The starting design was a nanobody set against a nucleotidyltransferase domain-containing protein, with its CDR2 and CDR3 loops lying along the target's last strand and the neighbouring helices.

Target: MTLDEAKIKEISDIIVKKTRPKKIYLFGSHAKGTAKPESDLDLLIIADMPGPKNKRSLAVRRLFPNRDFSLDVFVYHEDEYNEEVGIANTLATTVAREGKLIYAG

Starting nanobody: QVQLVESGGGLVQAGGSLRLSCAASGFTVSSYIMGWYRQAPGKQRELVAAILLLGYTNYADFVKGRFTISRGNAKNTVYLQMNSLSVEDTAVYYCATLDARESSLAEGAYWGQGTQVTVSS

A model of the two together, with the target as the first chain:
């Protein structure tokens, strides 16, 4: 099932409400306009969530326990993102090059 | 070719309202972060309001709920509804695109020519 902008907005609203992020970037095929029905929704979130990155990502995925879409989410603290964006071949560098800012707090 | 044309400025009494329009051509406004900025004489250009790709909005603190940014996708136009205007709102108002990858809303990437708003007391 291909996600449209209205559905992506619904997903983003839940994330905003629960995590109060500084920023959300959309990346991957949806950001490039090449998404297909089976494409992941790829999000990089900048937020002050506690714990290591894998626990933060899990917490966000758990907001959608019965989802019928593929969600690929990464949660950075702002300093983690700023450090990584300067390093070639990282997710942050890819998002800085190809991602789209969809939310700013 | 990309073009942004602002309109709707003019002279208005304090407490009054104006609606600014920014007609875009050469690109689709919903595909970019769009913003309104202003520059008063002797001051730096400053962000007034921005609308992001999914319709989220950001406002400068001085707006205090008085202005509303929106877009009309059918007309490929961005609007700024300005209510409860005061003399401190007197400035040239500019429409701008921002790079969707941009991490700061303070700087535009491509600008219109501007429209003058003058608020008389």
């Amino acid at each position: 099932m291909t996600l449209d902008e209205a559905k992506i907005k619904e997903i983003s609203d839940i994330i905003v409400k629960k995590t109060r992020p500084k920023k959300i970037y959309l990346f991957g095929s949806h950001a490039k306009g090449t998404a297909k029905p089976e494409s992941d929704l790829d999000l990089l979130i900048i937020a002050d969530m506690p714990g290591p990155k894998n626990k933060r990502s899990l917490a966000v995925r758990r907001l959608f326990p019965n989802r019928d879409f593929s969600l690929d989410v990464f949660v950075y603290h702002e300093d983690e993102y700023n450090e990584e964006v300067g390093i070639a071949n990282t997710l942050a560098t890819t998002v800085a090059r190809e991602g789209k800012l969809i939310y700013a707090g | 070719q990309v073009q942004l044309v602002e309109s709707g400025g003019g002279l208005v009494q304090a407490g009054g309202s104006l609606r600014l329009s920014c007609a875009a051509s050469g690109f689709t406004v919903s595909s970019y972060i769009m913003g309104w900025y202003r520059q008063a004489p002797g001051k730096q250009r400053e962000l007034v309001a921005a609308i992001l790709l999914l319709g989220y909005t950001n406002y400068a603190d001085f707006v205090k709920g008085r202005f509303t940014i929106s877009r009309g996708n059918a007309k490929n136009t961005v609007y700024l509804q300005m209510n409860s205007l005061s003399v401190e709102d007197t400035a040239v108002y500019y429409c701008a695109t921002l790079d969707a990858r941009e991490s700061s809303l303070a700087e535009g990437a491509y600008w219109g020519q501007g429209t003058q708003v003058t608020v008389s007391s």

Numbering is sequential along each chain. In CDR2, L52 and L53 covered the target strand from K100 to A104, while L54 and Y56 bridged it to the first helix. CDR1's I33 rested against target L101, whose backbone paired with that of CDR3's A100. All structures and binding outcomes here were computed, and none came from an assay. Each design was made from, and compared with, the best nanobody so far, called the template.

## Design 1: R101N/E102V

Once R101N/E102V was made, the predicted interaction was greatly strengthened. R101 had leaned on target R97 and hydrogen-bonded to its backbone; asparagine bonded to the backbones of both target A96 and R97. E102 had only grazed target L101, whereas V102 formed a backbone hydrogen bond to target Y25. Shorter, neutral side chains may have let the loop settle at the helix end, though neither mutation was tested alone. This became the template.

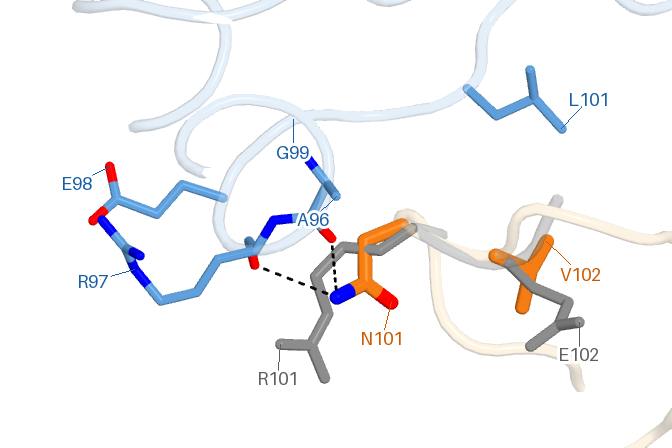
R101N/E102V near target A96 to G99 and L101, with old side chains gray, new ones orange and target residues blue. Dashes in these pictures mark polar contacts in a single prediction; the text follows the consensus of the predictions, so the two can differ.

## Design 2: A100L/N101I

Consider A100L/N101I, which sharply worsened modelled binding. L100 kept alanine's contacts, but I101 merely lay against target A96 and R97, having no side-chain donor for their backbones. The bond from V102 to target Y25 also disappeared. Lost hydrogen bonding was a likely cause, though leucine's bulk may have contributed.

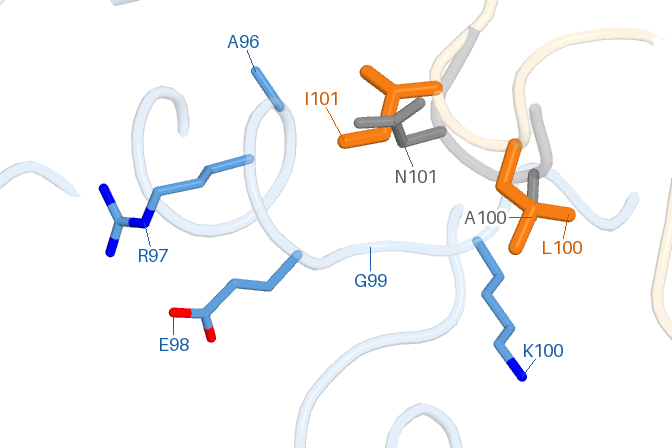
A100L/N101I beside target A96 to K100.

## Design 3: L53D/L54H/Y56K

The L53D/L54H/Y56K mutant was expected to bind far less avidly than the template. L53 had contacted target K100, and L54 target E5, K9 and I102. Y56 had spanned helix and strand, hydrogen-bonding to target S12 and D13. The mutant could not be placed reliably, perhaps because polar and charged groups had replaced much of CDR2's nonpolar face.

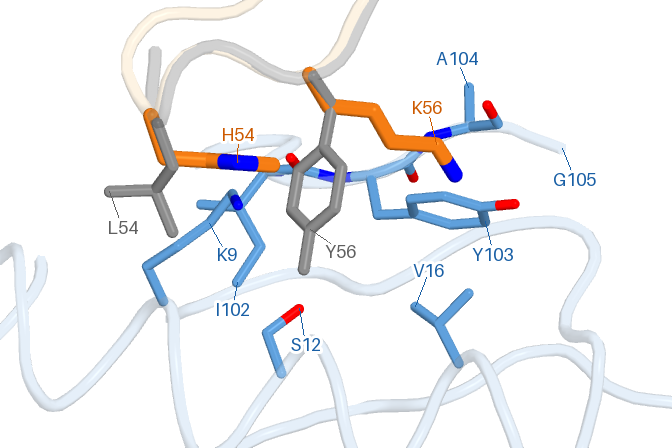
L54H and Y56K laid onto the template's pose, near target K9, S12, V16 and I102 to G105.

## Design 4: V102M

Think of V102M as a downgrade to predicted binding. Methionine lost valine's backbone bond to target Y25 and only brushed target L101, although L52 gained contact with target A104. The original glutamate had behaved similarly, suggesting that long side chains here kept the backbone from its partner.

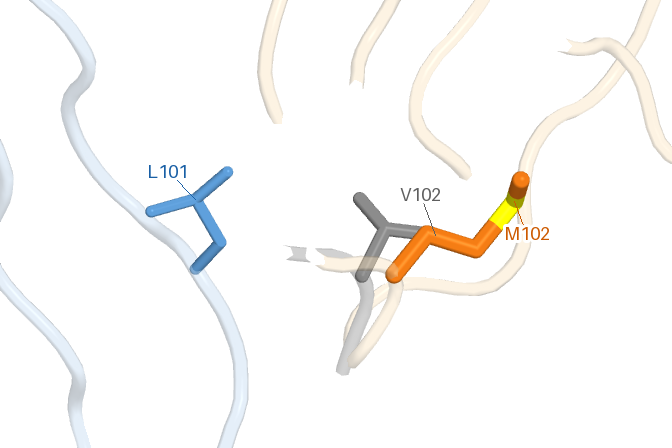
V102M beside target L101.

## Design 5: L105I

Once L105I was made, the computed interaction was undermined. Leucine had lightly touched target L101 and A104, and isoleucine grazed only the former. Elsewhere, N58 stopped resting against target A104, and the bonds from N101 to target A96 and V102 to target Y25 were lost. Branching nearer the backbone may have shifted the loop.

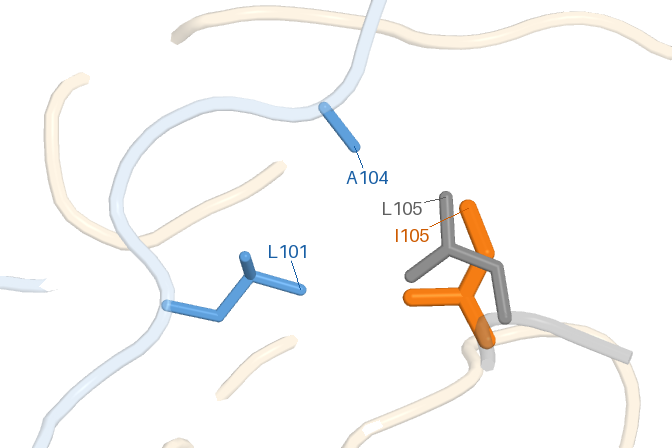
L105I with target L101 and A104.

## Design 6: V29I/N101G

Consider V29I/N101G, which weakened predicted binding. Position 29, in CDR1, had no lasting target contact before or after. Glycine gave up asparagine's bonds to target A96 and R97 and only skimmed target Y25 and G99. The missing amide offered the simpler explanation, but an indirect effect of V29I remained possible.

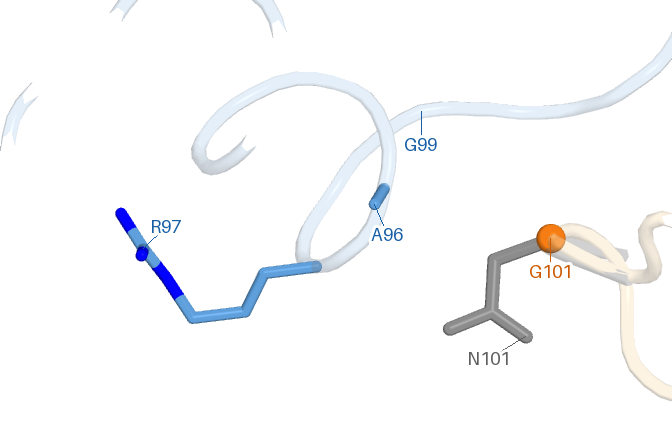
N101G near target A96, R97 and G99.

## Design 7: S103D

The S103D mutant was predicted to bind less avidly than the template. Serine and aspartate both bonded to target K23 through the CDR3 backbone, so the contacts did not explain the decline. Placing an acid near a lysine produced no salt bridge in the model.

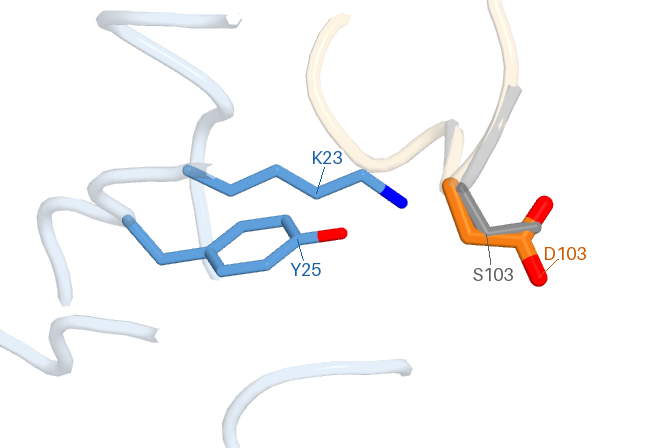
S103D with target K23 and Y25.

## Design 8: L52P/N58Y

Think of L52P/N58Y as a severe downgrade to modelled binding. L52 had lain across target L101, I102 and Y103, while N58, also in CDR2, had bonded to the backbone of target A104. No dependable binding arrangement emerged. Proline could have distorted the loop, or tyrosine could have crowded the end of the target strand.

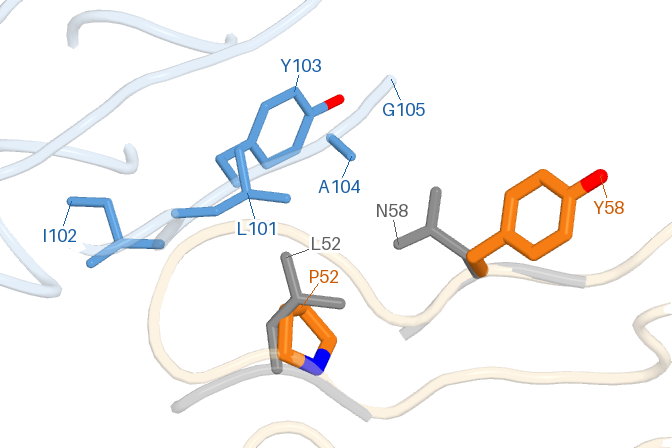
L52P/N58Y overlaid on the template's pose, alongside target L101 to G105.

## Design 9: L54Q/N58F

Once L54Q/N58F was made, the predicted interaction was badly undermined. Glutamine put a polar amide where leucine had met target E5, K9 and I102, while phenylalanine removed the amide that had bonded to target A104. Either mismatch might have mattered, but the complex was too uncertain to show new contacts.

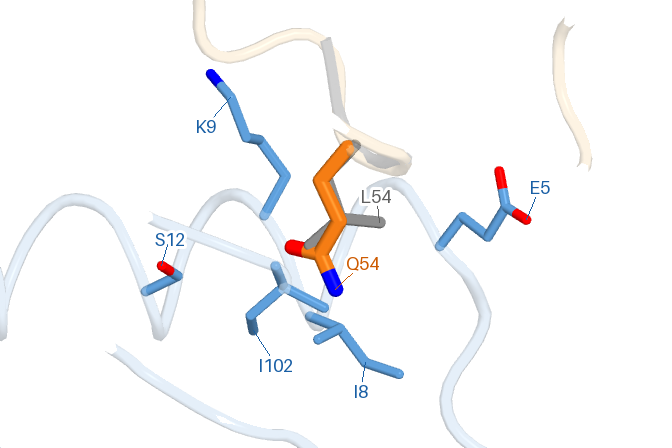
L54Q laid onto the template's pose, among target E5, I8, K9, S12 and I102.

## Design 10: L53M/D99P/V102A

Consider L53M/D99P/V102A, which improved computed binding. M53 still met target K100, and A102 kept the backbone bond to target Y25. Position 99 made no persistent contact as either residue, though proline may have stiffened CDR3. N58 traded its packing against target A104 for a bond to the backbone of target G105, and Y56 lost its bond to target S12. These mixed changes singled out no cause, and all three mutations entered the template.

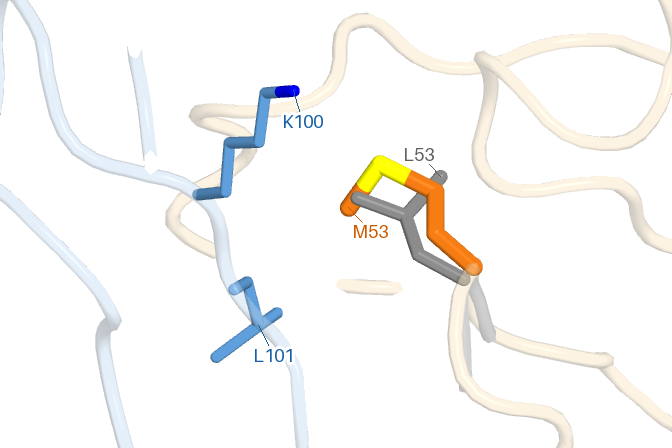
L53M beside target K100 and L101.

## Design 11: M53I

The M53I mutant was expected to bind more avidly than the template. Methionine had contacted only target K100, whereas isoleucine also reached target I102. Its compact, branched side chain probably fitted better against that nonpolar stretch. Y56 recovered its bond to target S12, while N58 released target G105. The mutation was carried forward.

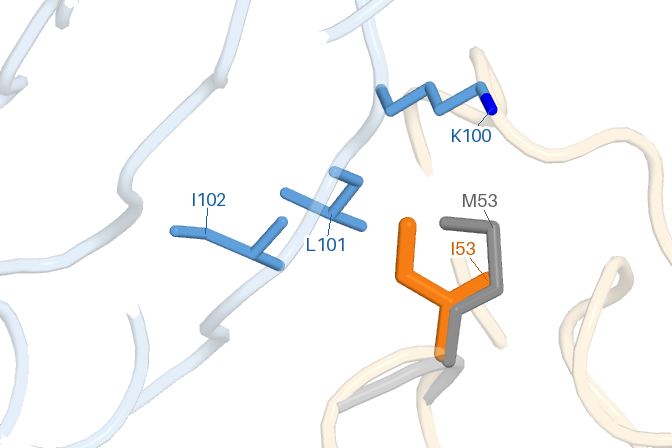
M53I with target K100, L101 and I102.

## Design 12: I53F/P99D

Think of I53F/P99D as a step down in predicted binding. Phenylalanine retained contact with target K100 and I102, and position 99 still had no steady partner. A100 no longer nestled against target K100, although N101 gained packing against target R97. The larger ring or the loss of proline's rigidity may have repositioned CDR3.

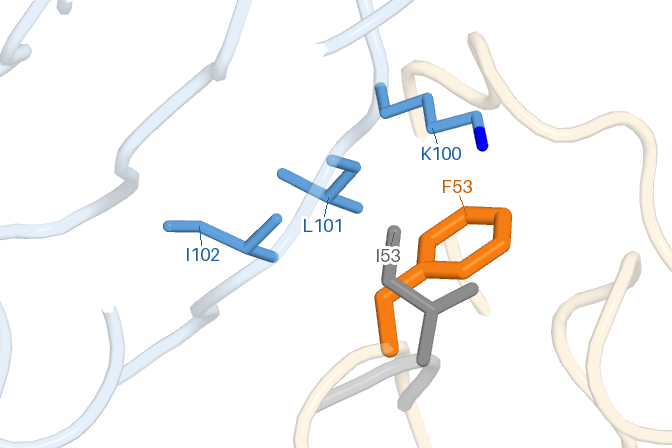
I53F alongside target K100, L101 and I102.

## Design 13: L52M/N58E/N101Q

Once L52M/N58E/N101Q was made, the modelled interaction was greatly weakened. M52 kept target I102 and reached A104, but left target L101 and Y103. E58 touched target A104 and G105 without asparagine's hydrogen bond. Q101 still bonded to target R97 but only rested against target A96. Each replacement was longer, and together they may have overreached sites suited to shorter groups.

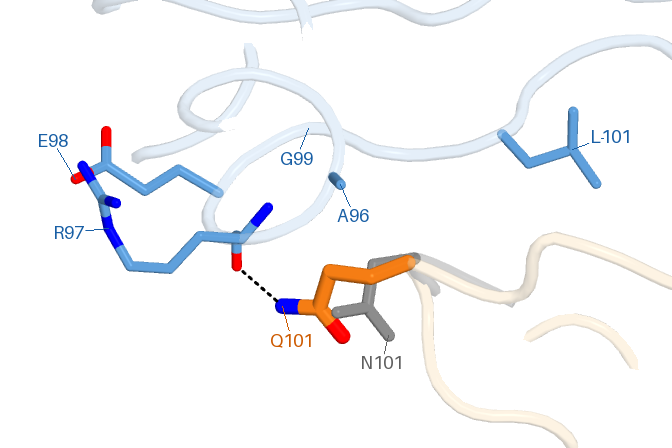
N101Q near target A96 to G99 and L101.

## Design 14: I33Y/L52T

Consider I33Y/L52T, which made predicted binding much worse. Y33 still met target L101, while T52 lost that contact and bonded to the backbone of target I102. New backbone bonds joined S31 to target K100 and A100 to target Y25. However, A100 lost its packing against target K100 and its pairing with target L101, and N101 released target A96. The new bonds apparently did not compensate for unseating CDR3.

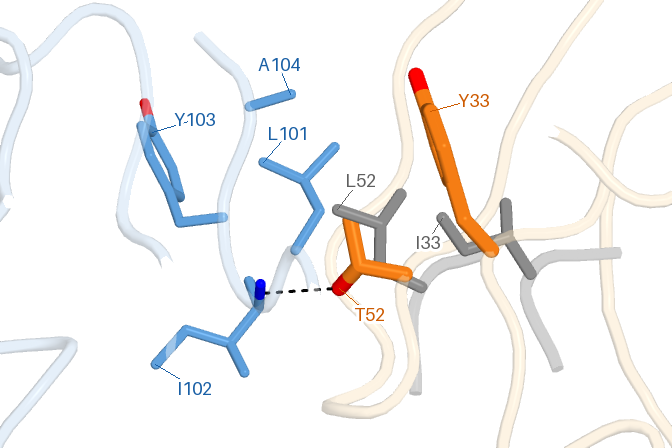
I33Y/L52T beside target L101 to A104.

## Design 15: N58L/A100L

The N58L/A100L mutant was predicted to bind less avidly than the template. L58 replaced a hydrogen bond to target A104 with simple packing, L100 found no partners beyond alanine's, and L54 lost touch with target I8. The added hydrocarbon seemed to offer little in return, though the mutations' separate effects were unresolved.

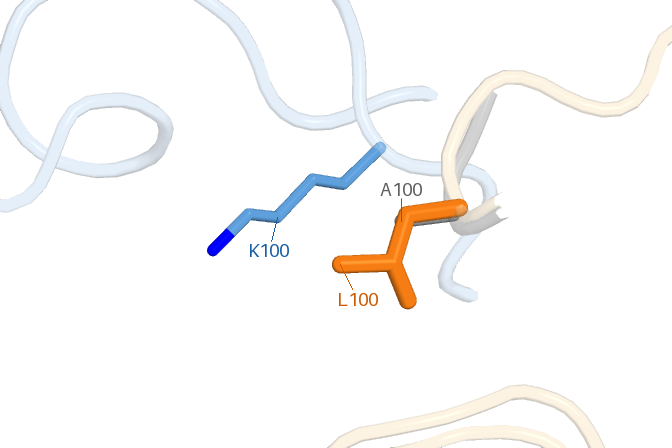
A100L next to target K100.

## Design 16: Y56I

Think of Y56I as a major downgrade to computed binding. Isoleucine retained contact with target K9 and Y103, but lost tyrosine's packing against target S12 and I102 and its hydrogen bonds to target S12 and D13. L52 also slipped off target L101. This single mutation suggested that the site needed the ring's reach, its hydroxyl, or both.

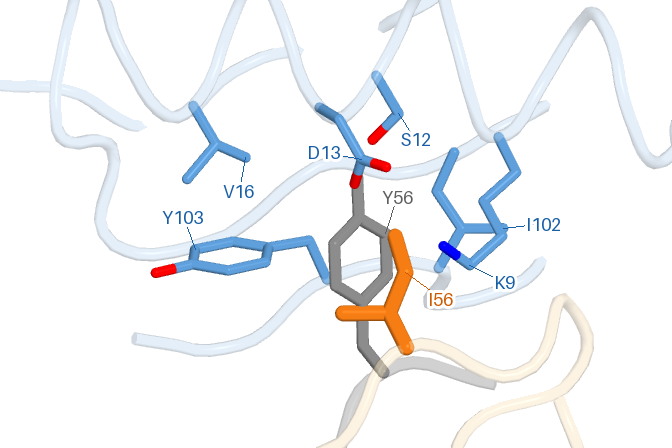
Y56I among target K9, S12, D13, V16, I102 and Y103.

## The final design and the target's preferences

Design 11 was the best overall. It differed from the start by L53I/D99P/R101N/E102A and was predicted to bind far better, with a confidently modelled interface.

Final nanobody: QVQLVESGGGLVQAGGSLRLSCAASGFTVSSYIMGWYRQAPGKQRELVAAILILGYTNYADFVKGRFTISRGNAKNTVYLQMNSLSVEDTAVYYCATLPANASSLAEGAYWGQGTQVTVSS

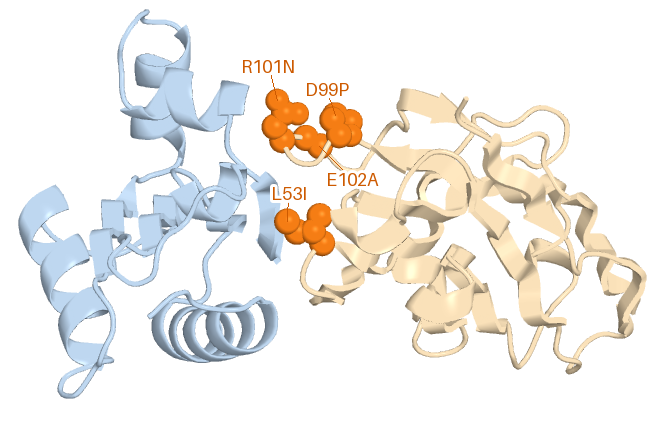
The whole final complex, with the target pale blue, the nanobody pale orange and side chains that differ from the start as orange spheres.

The predictions favored a binder that covered the target's last strand with aliphatic side chains and hydrogen-bonded to the exposed backbone nearby. Binder I33, L52, I53 and L54 supplied the nonpolar surface, with isoleucine preferred to methionine at 53. Tyrosine at 56 linked the strand to target S12 and D13, and short amides at binder 58 and 101 suited the backbones of target A104, A96 and R97.

In CDR3, the favored arrangement had alanine at 100 paired with target L101, alanine or valine at 102 bonded to target Y25, serine at 103, leucine at 105 and possibly proline at 99. The predictions argued against replacing Y56, putting a long side chain at 102, an acid at 103 or isoleucine at 105. On the less direct evidence of combined mutations, they also disfavored polar replacements for CDR2's aliphatic residues, extra bulk at 100, and giving up either N58 or N101.